An antibody Fv against RnfH, swap by swap

Our target was RnfH, a small protein from Neisseria gonorrhoeae. The site lay mainly across its strands and neighbouring loops and took in the end of the chain. The structures and binding effects we will discuss all came from computation, and none was measured in an experiment.

The target sequence: MLEIEIVYGLPDRQVLKTMQLAEGTTVRTAALQSGLDGIFENLNLHSAPLGIFGKAVKDDTPLRDGDRIEVYRPLLIDPKEARRKRVQNQEE

The starting Fv: VH: QVQLVQSGAEVKKPGASVKVSCKASGYRFTDSVMHWVRQAPGQGLEWMGRINPYDDTPKYAPRLQDRVTMTRDTSTSTVYMELSSLRSEDTAVYYCARQGFAIGYGGRPGFYWGQGTTVTVSS VL: DVVMTQSPLSLPVTLGQPASISCKSSQSLGEDRNNYLLNWFQQRPGQSPRRLIYKASNRDSGVPDRFSGSGSGTDFTLKISRVEAEDVGVYYCMQNGIRQSTFGQGTRLEIK

The two are predicted to dock like this:
Amino acid sequence: MLEIEIVYGLPDRQVLKTMQLAEGTTVRTAALQSGLDGIFENLNLHSAPLGIFGKAVKDDTPLRDGDRIEVYRPLLIDPKEARRKRVQNQEE
Amino acid sequence: QVQLVQSGAEVKKPGASVKVSCKASGYRFTDSVMHWVRQAPGQGLEWMGRINPYDDTPKYAPRLQDRVTMTRDTSTSTVYMELSSLRSEDTAVYYCARQGFAIGYGGRPGFYWGQGTTVTVSS
Amino acid sequence: DVVMTQSPLSLPVTLGQPASISCKSSQSLGEDRNNYLLNWFQQRPGQSPRRLIYKASNRDSGVPDRFSGSGSGTDFTLKISRVEAEDVGVYYCMQNGIRQSTFGQGTRLEIK
């Protein structure tokens, strides 16, 4: 079993959750099982960009025990503005 | 501005318990985890555990897990740390500390500390 | 448990000279994906601690640029390029995993 954390946030709210997952679980599968879309009405967990410890990752990236998954907000602005506000790798 | 205000100093006898409070302001209380860290006189920092106020889920240092309990009250934006079966080596300054997460545009980043609470355990 | 070991434990430094503090972990923190788990804190005499560095090498807001962090895997270093009088205090590394955090023993920096 893997123990991981997953986090998603808006400017005024964020949620950090712990999950227990089977070995071999991918980052997208974990996001889809997180229940975050039940908490955040406009969050699409099928398409939201994902990262691990501030580094963007592909959907099929296998998780490692102790990972923290970050769910990023999708790009909602024109490409030039989006480039300046690309999914932030910033995390505490 | 993030601010953490802790309860006042305590003097206890061995075998008693102590419960220290930490009231948070300047951010949405449930957005961030709260650590508890203690420092015995002249010694280094010792991590005791943390709590996620969102779901009241604590994680404890293995050396203390049998004696420490962390809880929170969302209505008062307050976390609590209770340490039971006190011994003289539990004499320390106890700190709460808030760890922020800055995911995309959300949250308030930074690592902020309370002023500390002195707990003295003596017979 | 992840044990964090600092050296030296006592560091007398001449004012204006560089200082370097080592922190070693008992388990790897530095797979590229995990190295943000390492923090450095400063505790000045009589004060609460203050974070200097997060994710091994990122300065926190308001921290002077004479402080820098580096390292990966099990070996991490905090450097002060030119020690000033206000830098007196104890410096701690901390690993910040999802299950637990642990501090190093601390390094007491003094001006000689």

Binder residues carry the label VH or VL, and unlabelled residues belong to the target. Numbering is sequential along each chain.

At the outset, CDR-H3 lay over V7, L16 and E70, while CDR-H1 and CDR-H2 followed the stretch from D12 to L16. CDR-L1 met F53 and R64, and CDR-L3 faced the acidic E3, E5 and D65. Each mutant was compared with the parent, meaning the best design up to that point.

1. We begin with VL I98N and VL R99H in CDR-L3. The isoleucine had rested on E3, I4, E5 and G66, and the arginine had formed salt bridges with E3 and D65. Predicted binding was about the same, so the parent stayed. The asparagine lost E3 and I4 but hydrogen-bonded to the G66 backbone, while the histidine hydrogen-bonded to E3 and D65. Gains and losses may have cancelled.

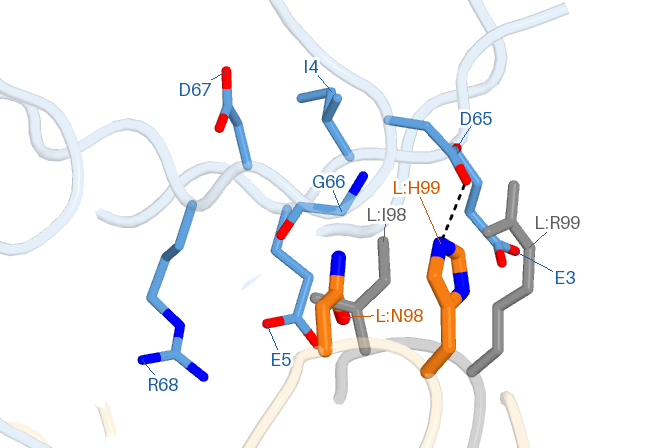
VL I98N and VL R99H near E3, E5, D65 and G66, with old side chains in gray, new ones in orange and target residues in blue. The close-ups each come from a single predicted structure, whose polar contacts are dashed; only those that persist from model to model count as bonds in the text.

2. Next came VH D31N in CDR-H1 and VH Y54L in CDR-H2. The aspartate had touched R13 and hydrogen-bonded with Q14, and the tyrosine had covered V15. This mutant was predicted to bind worse. Leucine still reached V15, but asparagine lost R13 and part of the bonding to Q14. Either the missing charge beside R13 or the missing ring could have been responsible.

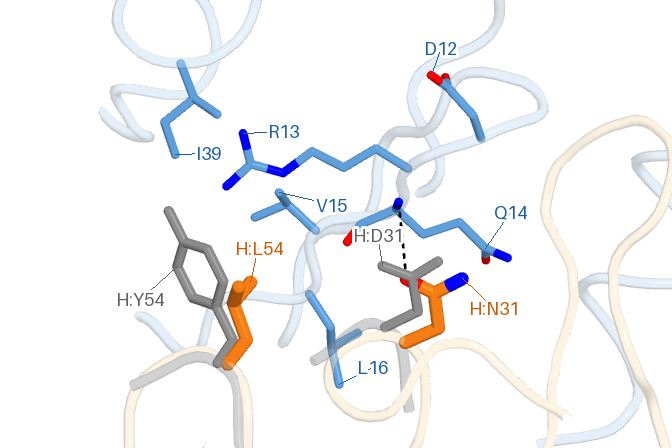
VH D31N and VH Y54L beside R13, Q14 and V15.

3. This mutant paired VH R28E in CDR-H1 with VL I98K. The arginine had lain against R13 and bonded to the D12 backbone, while the isoleucine had covered E3 to E5 and G66. The swaps were expected to reduce affinity sharply. No reliable bound arrangement emerged, so there were no contacts to explain the loss or assign it to either swap.

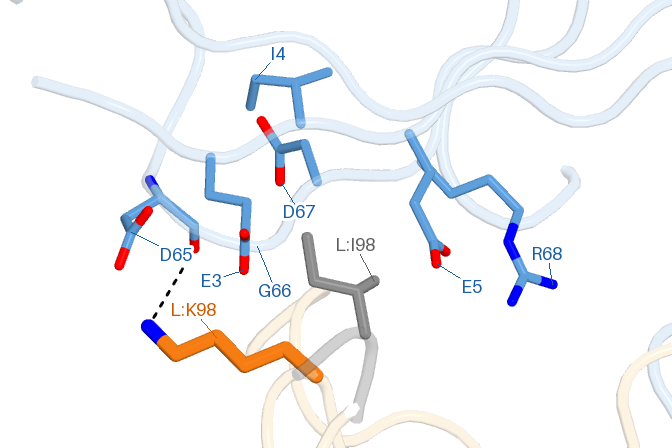
VL I98K with E3, I4, E5 and G66.

4. VH G104T replaced a CDR-H3 glycine that had grazed Q88, and VL I98R replaced that same isoleucine over E3 to E5. Binding was predicted to be slightly worse. The Fv shifted, the threonine met I77, and the arginine held only the D65 backbone. Despite its acidic surroundings, the new charge found no salt bridge, and perhaps nothing made up for the lost packing.

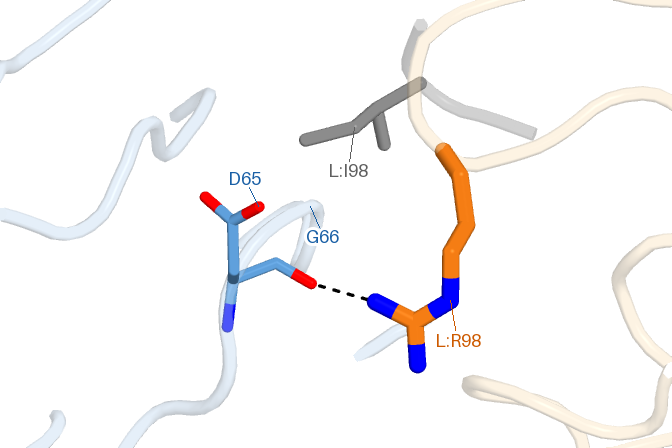
VL I98R near D65 and G66, with the old binder laid onto the new pose.

5. VH I103V shortened a CDR-H3 side chain that had sat on V7 and E70, and VL N34S changed a CDR-L1 residue at the edge of F53. Expected affinity hardly moved. Valine kept V7, gave up E70 and gained packing and a backbone hydrogen bond with N89, which may have compensated. The serine made no lasting contact.

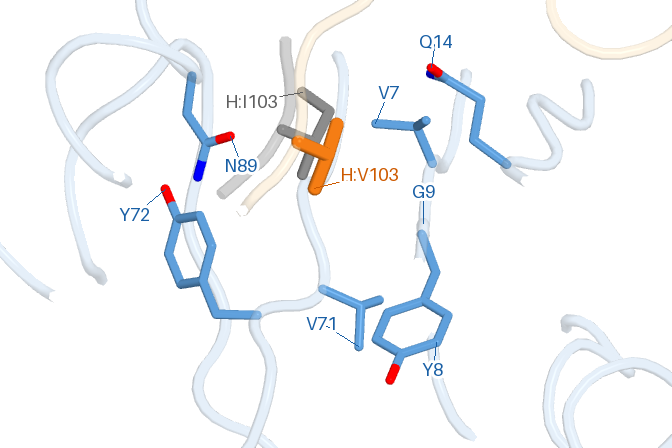
VH I103V among V7, Y8, Y72 and N89.

6. VL I98M came alone, replacing the isoleucine on E3, I4, E5 and G66. The mutant was predicted to bind about as well as the parent, still our starting design. In a shifted pose, methionine kept E3 to E5 but left G66. A flexible nonpolar chain could apparently do much the same job as a branched one.

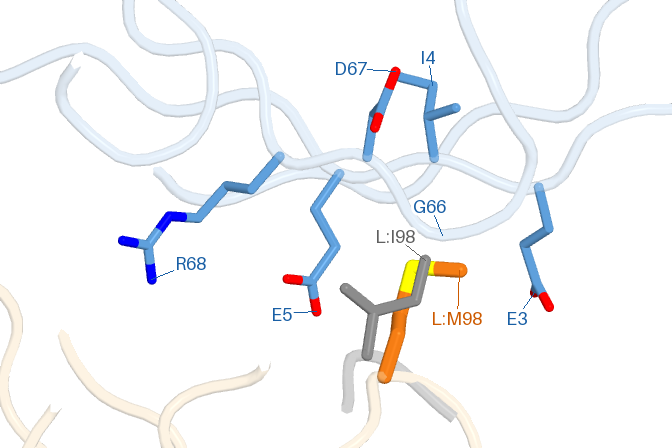
VL I98M against E3, I4 and E5.

7. VL R99H also came alone, removing the arginine that had paired with E3 and D65. This swap was expected to enhance affinity, and the mutant became the parent. Histidine lay against both acids and hydrogen-bonded to them. A compact polar ring may have suited this spot better than a long charged chain, since exposed salt bridges often contribute little. In hindsight, VL I98N may have masked this benefit in mutant 1.

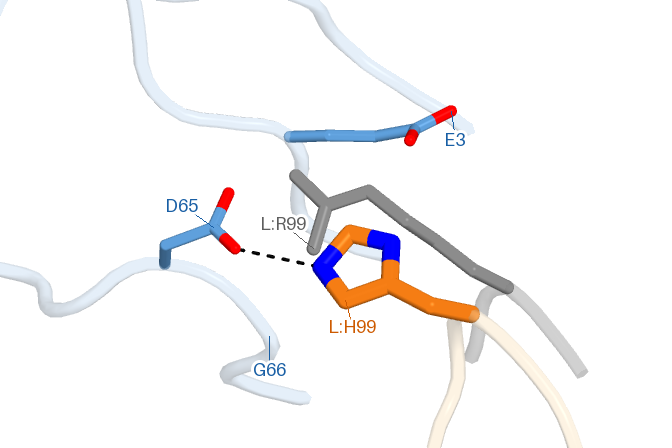
VL R99H beside E3, D65 and G66.

8. VH G100L in CDR-H3 was combined with VL D32Y in CDR-L1. The glycine had shared a backbone hydrogen bond with E92, and the aspartate had made a salt bridge with R64. Predicted affinity was essentially unchanged, and neither swap was kept. The pose moved, with leucine settling on Q14 and tyrosine on R64, so new packing seemingly offset the lost polar bonds.

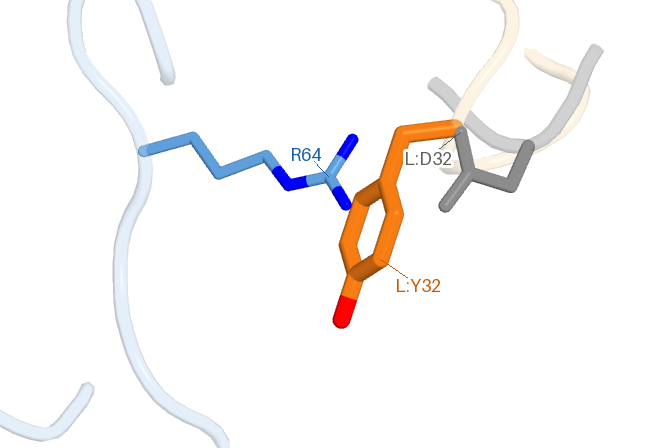
VL D32Y next to R64.

9. VH G106M added a side chain where CDR-H3 had only brushed P11. The mutant was predicted to bind neither better nor worse. Methionine made fuller contact with P11, but the backbones of VH D31 and VH F101 lost their hydrogen bonds to Q14, possibly an even trade.

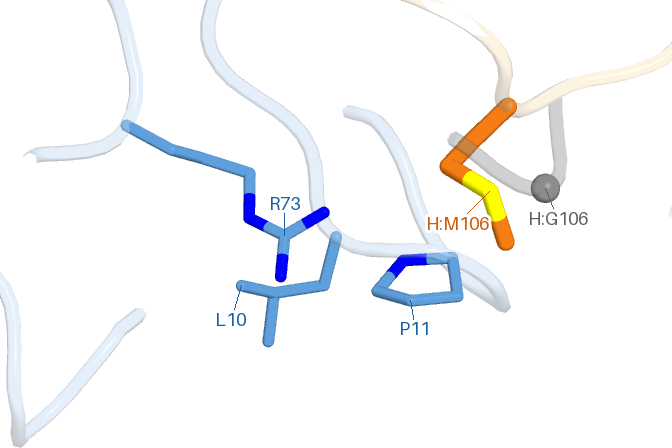
VH G106M near L10, P11 and R73.

10. VH F101V and VH I103V trimmed CDR-H3 together. The phenylalanine had touched L16, R68 and E92 and bonded through its backbone to Q14, and the isoleucine had touched V7 and E70. Expected affinity stayed level, and the parent was retained. VH V101 took over V7, while VH V103 lay on E70 and Y72. The loop seemed able to redistribute its packing among smaller nonpolar residues.

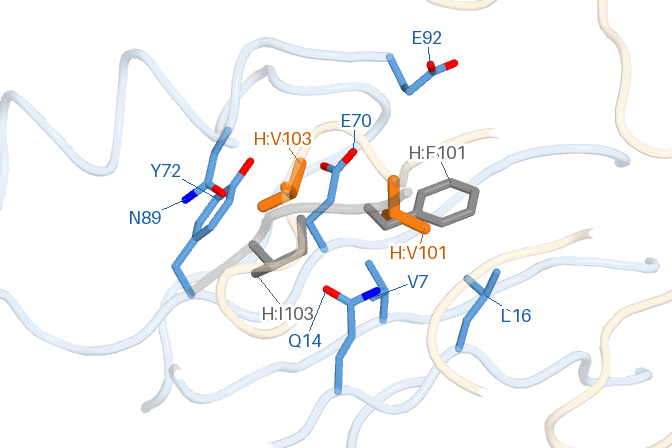
VH F101V and VH I103V with V7, L16, E70 and Y72.

11. VH G110R replaced a CDR-H3 glycine that had skimmed E92, and VL Y54R replaced a framework tyrosine resting on E91. No real change in binding was predicted. VL R54 formed a salt bridge with E91, whereas VH R110 found no steady partner. Chain ends are often mobile and well hydrated, which may have limited the value of the new charge pair.

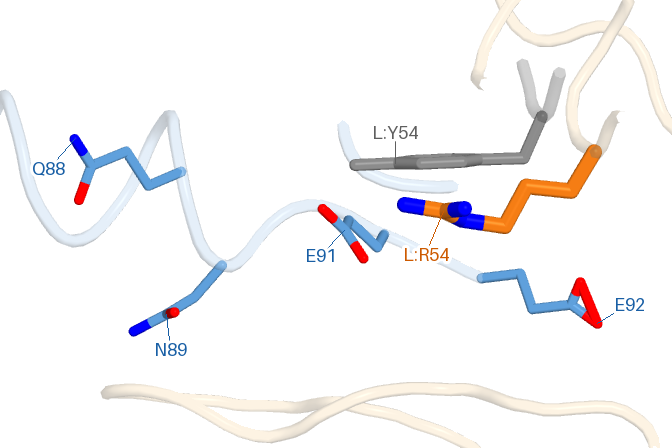
VL Y54R near N89, E91 and E92.

12. Here VH R28I accompanied VH F101V. The arginine had contacted R13 and the D12 backbone, and the phenylalanine ring had lain on L16, R68 and E92. The mutant was predicted to bind better, and both swaps passed into the parent. Isoleucine rested on D12 and R13, valine touched V7 and R68 while keeping the backbone bond to Q14, and VH D55 gained hydrogen bonds to T18. Removing a positive charge beside R13 may have helped, as may the fit at V7, but neither swap was tested alone.

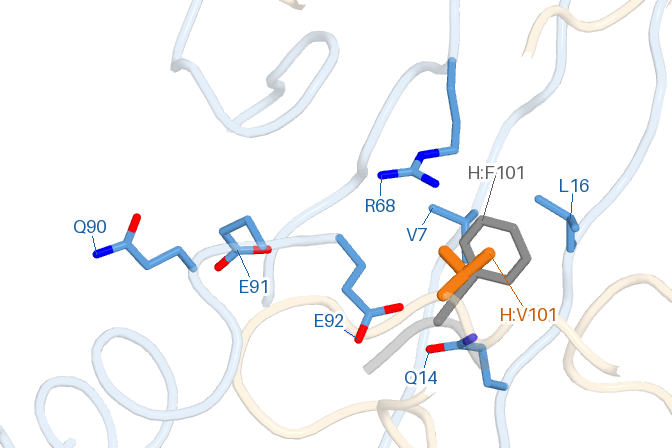
VH F101V among V7, Q14, L16 and R68.

13. VH G100L returned by itself, at a glycine now only lightly touching E92. Predicted binding was comparable to the parent's, and the glycine stayed. The Fv shifted and the leucine merely grazed Q14, suggesting that a side chain here had little to hold.

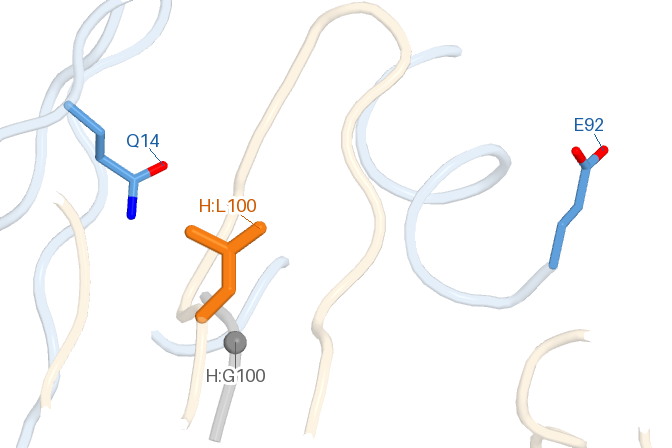
VH G100L with Q14 and E92.

14. VH V101F and VH I103G altered the valine on V7 and R68 and the isoleucine on V7, Y8 and E70. Together they were expected to reduce affinity greatly. In a shifted pose, phenylalanine met L16 and R68, glycine scarcely reached the target, and VH D55 let go of T18. Neither position now covered V7 properly. Earlier parents had tolerated the phenylalanine, so the glycine was the likelier cause.

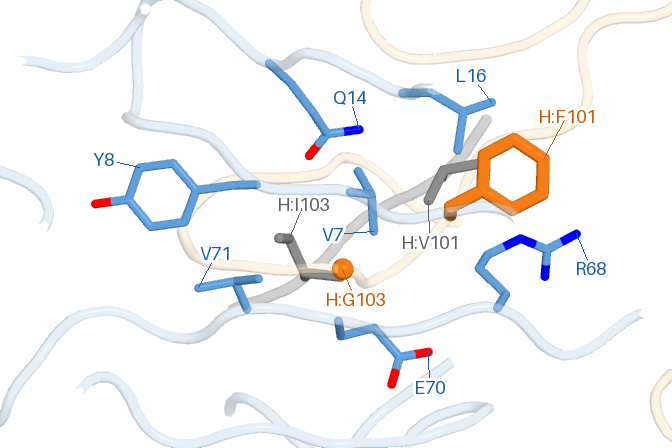
VH I103G and VH V101F around V7, Y8, L16, R68 and E70.

15. VH G107T was paired with VL D32R. The CDR-H3 glycine had bonded through its backbone to Q14, and the aspartate had paired with R64. Worse binding was predicted. The pose changed and the threonine lost the Q14 bond. The arginine reached I52, the P62 backbone and the charge of D67, but sat close to the positive R64. That repulsion or the lost bond may have outweighed the new contacts.

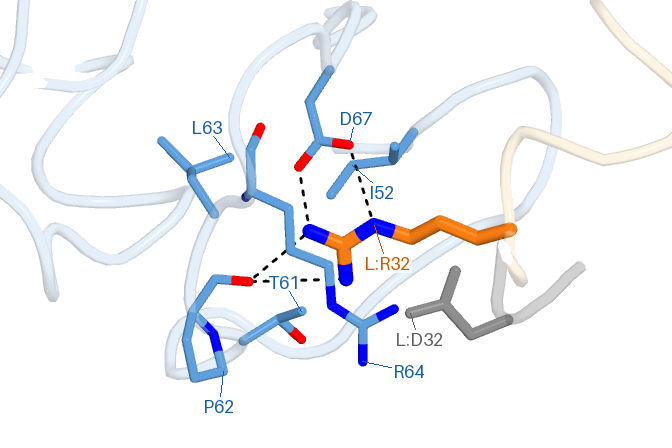
VL D32R near I52, P62, R64 and D67, with the old binder laid onto the new pose.

16. VH I103H replaced the isoleucine on V7, Y8 and E70. Alongside it, VL R33V removed a CDR-L1 arginine that had touched I52 and R64, bonded to the P62 backbone and paired with D67. This mutant was predicted to bind far worse, and it could not be placed on the target with confidence. A polar ring at V7 and the loss of the arginine's network were both plausible causes, with no contacts to decide between them.

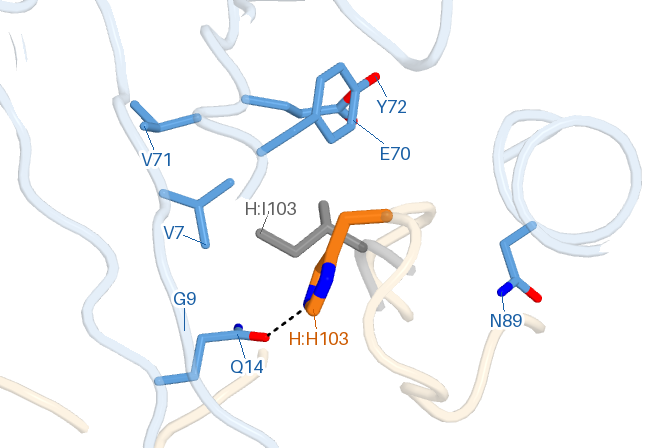
VH I103H with V7, Q14, E70 and Y72.

17. VH Y54F took the hydroxyl off the ring lying on V15 and K17, while VL I98M again replaced the isoleucine on E3, I4, E5 and G66. The pair was expected to enhance affinity and was carried forward. Both new residues kept the old partners, and VH A102 gained a backbone hydrogen bond with E92, so the contacts explained little. Methionine alone had been neutral in an earlier parent, hinting at the less polar ring or at the combination.

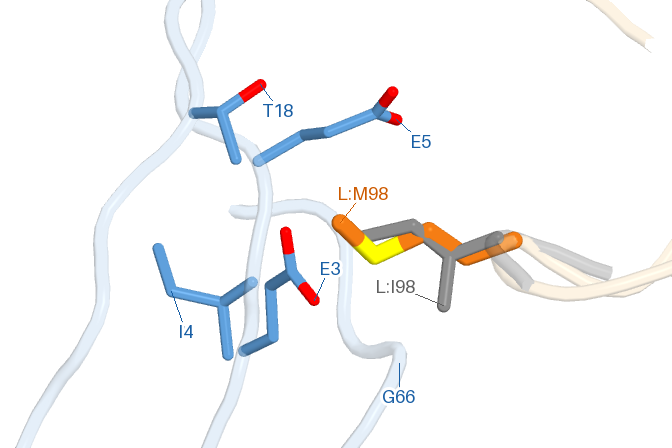
VL I98M beside E3, I4, E5 and G66.

18. VH F54Y restored the hydroxyl to the ring on V15 and K17, and VH I103G removed the side chain on V7, Y8 and E70. Much worse binding was predicted. Tyrosine kept only V15, glycine made just a backbone bond with N89, and the hydrogen bonds from VH D55 to T18 disappeared. As in mutant 14, lost packing and a looser CDR-H3 were likely causes, though the glycine again came with another swap.

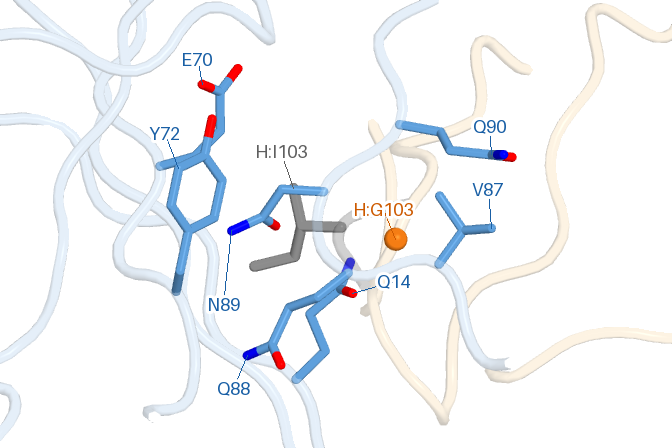
VH I103G near E70, Y72 and N89.

19. VH I28W enlarged the residue on D12 and R13, and VH R50N replaced a CDR-H2 arginine that had formed a salt bridge with E5. These swaps were expected to reduce affinity steeply, and the parent stood. Tryptophan kept both partners and added a hydrogen bond to the D12 backbone, but asparagine had no stable contact. The missing salt bridge was the more obvious suspect, although the tryptophan's bulk could not be excluded.

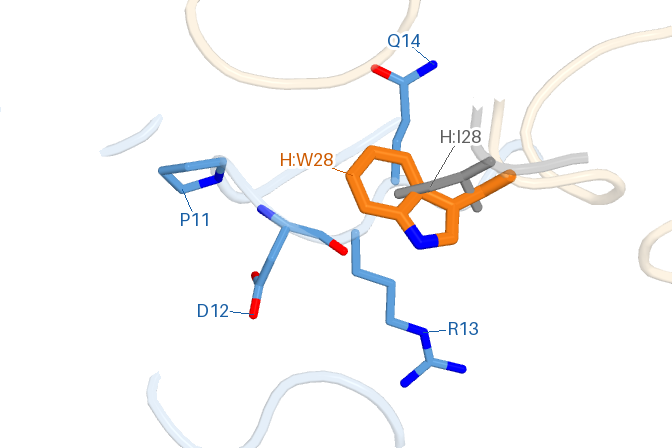
VH I28W beside P11, D12, R13 and Q14.

The best design overall was mutant 17, carrying VH R28I, VH F101V, VH Y54F, VL I98M and VL R99H. It was predicted to bind far better than the starting Fv, with moderate confidence in its modelled interface.

Its sequence: VH: QVQLVQSGAEVKKPGASVKVSCKASGYIFTDSVMHWVRQAPGQGLEWMGRINPFDDTPKYAPRLQDRVTMTRDTSTSTVYMELSSLRSEDTAVYYCARQGVAIGYGGRPGFYWGQGTTVTVSS VL: DVVMTQSPLSLPVTLGQPASISCKSSQSLGEDRNNYLLNWFQQRPGQSPRRLIYKASNRDSGVPDRFSGSGSGTDFTLKISRVEAEDVGVYYCMQNGMHQSTFGQGTRLEIK

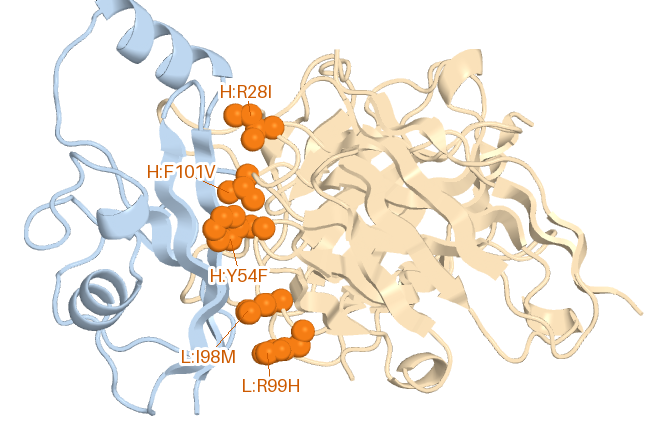
The whole final complex, with the target in pale blue, the binder in pale orange and the side chains that differ from the start as orange spheres.

So what did this target want from a binder? At the centre, the predictions favored branched nonpolar side chains over V7, with valine at VH 101 and isoleucine at VH 103, where valine was also tolerated. Around them, they favored isoleucine at VH 28 against D12 and R13, phenylalanine at VH 54 on V15 and K17, and methionine or isoleucine at VL 98 along E3 to E5. Histidine at VL 99, facing E3 and D65, was the only gain traced to a single swap. The best design also kept salt bridges from VH R50 to E5, VL D32 to R64 and VL R33 to D67, along with hydrogen bonds to Q14 and T18.

The predictions argued against glycine or histidine at VH 103, against giving up VH R50 or VL R33, and against a positive charge at VL 32 or VL 98, although each warning came from paired swaps. Filling the CDR-H3 glycines with larger residues brought no predicted benefit. On this highly charged surface, the predictions favored keeping the anchoring charge pairs and refining the packing around them over adding more charge.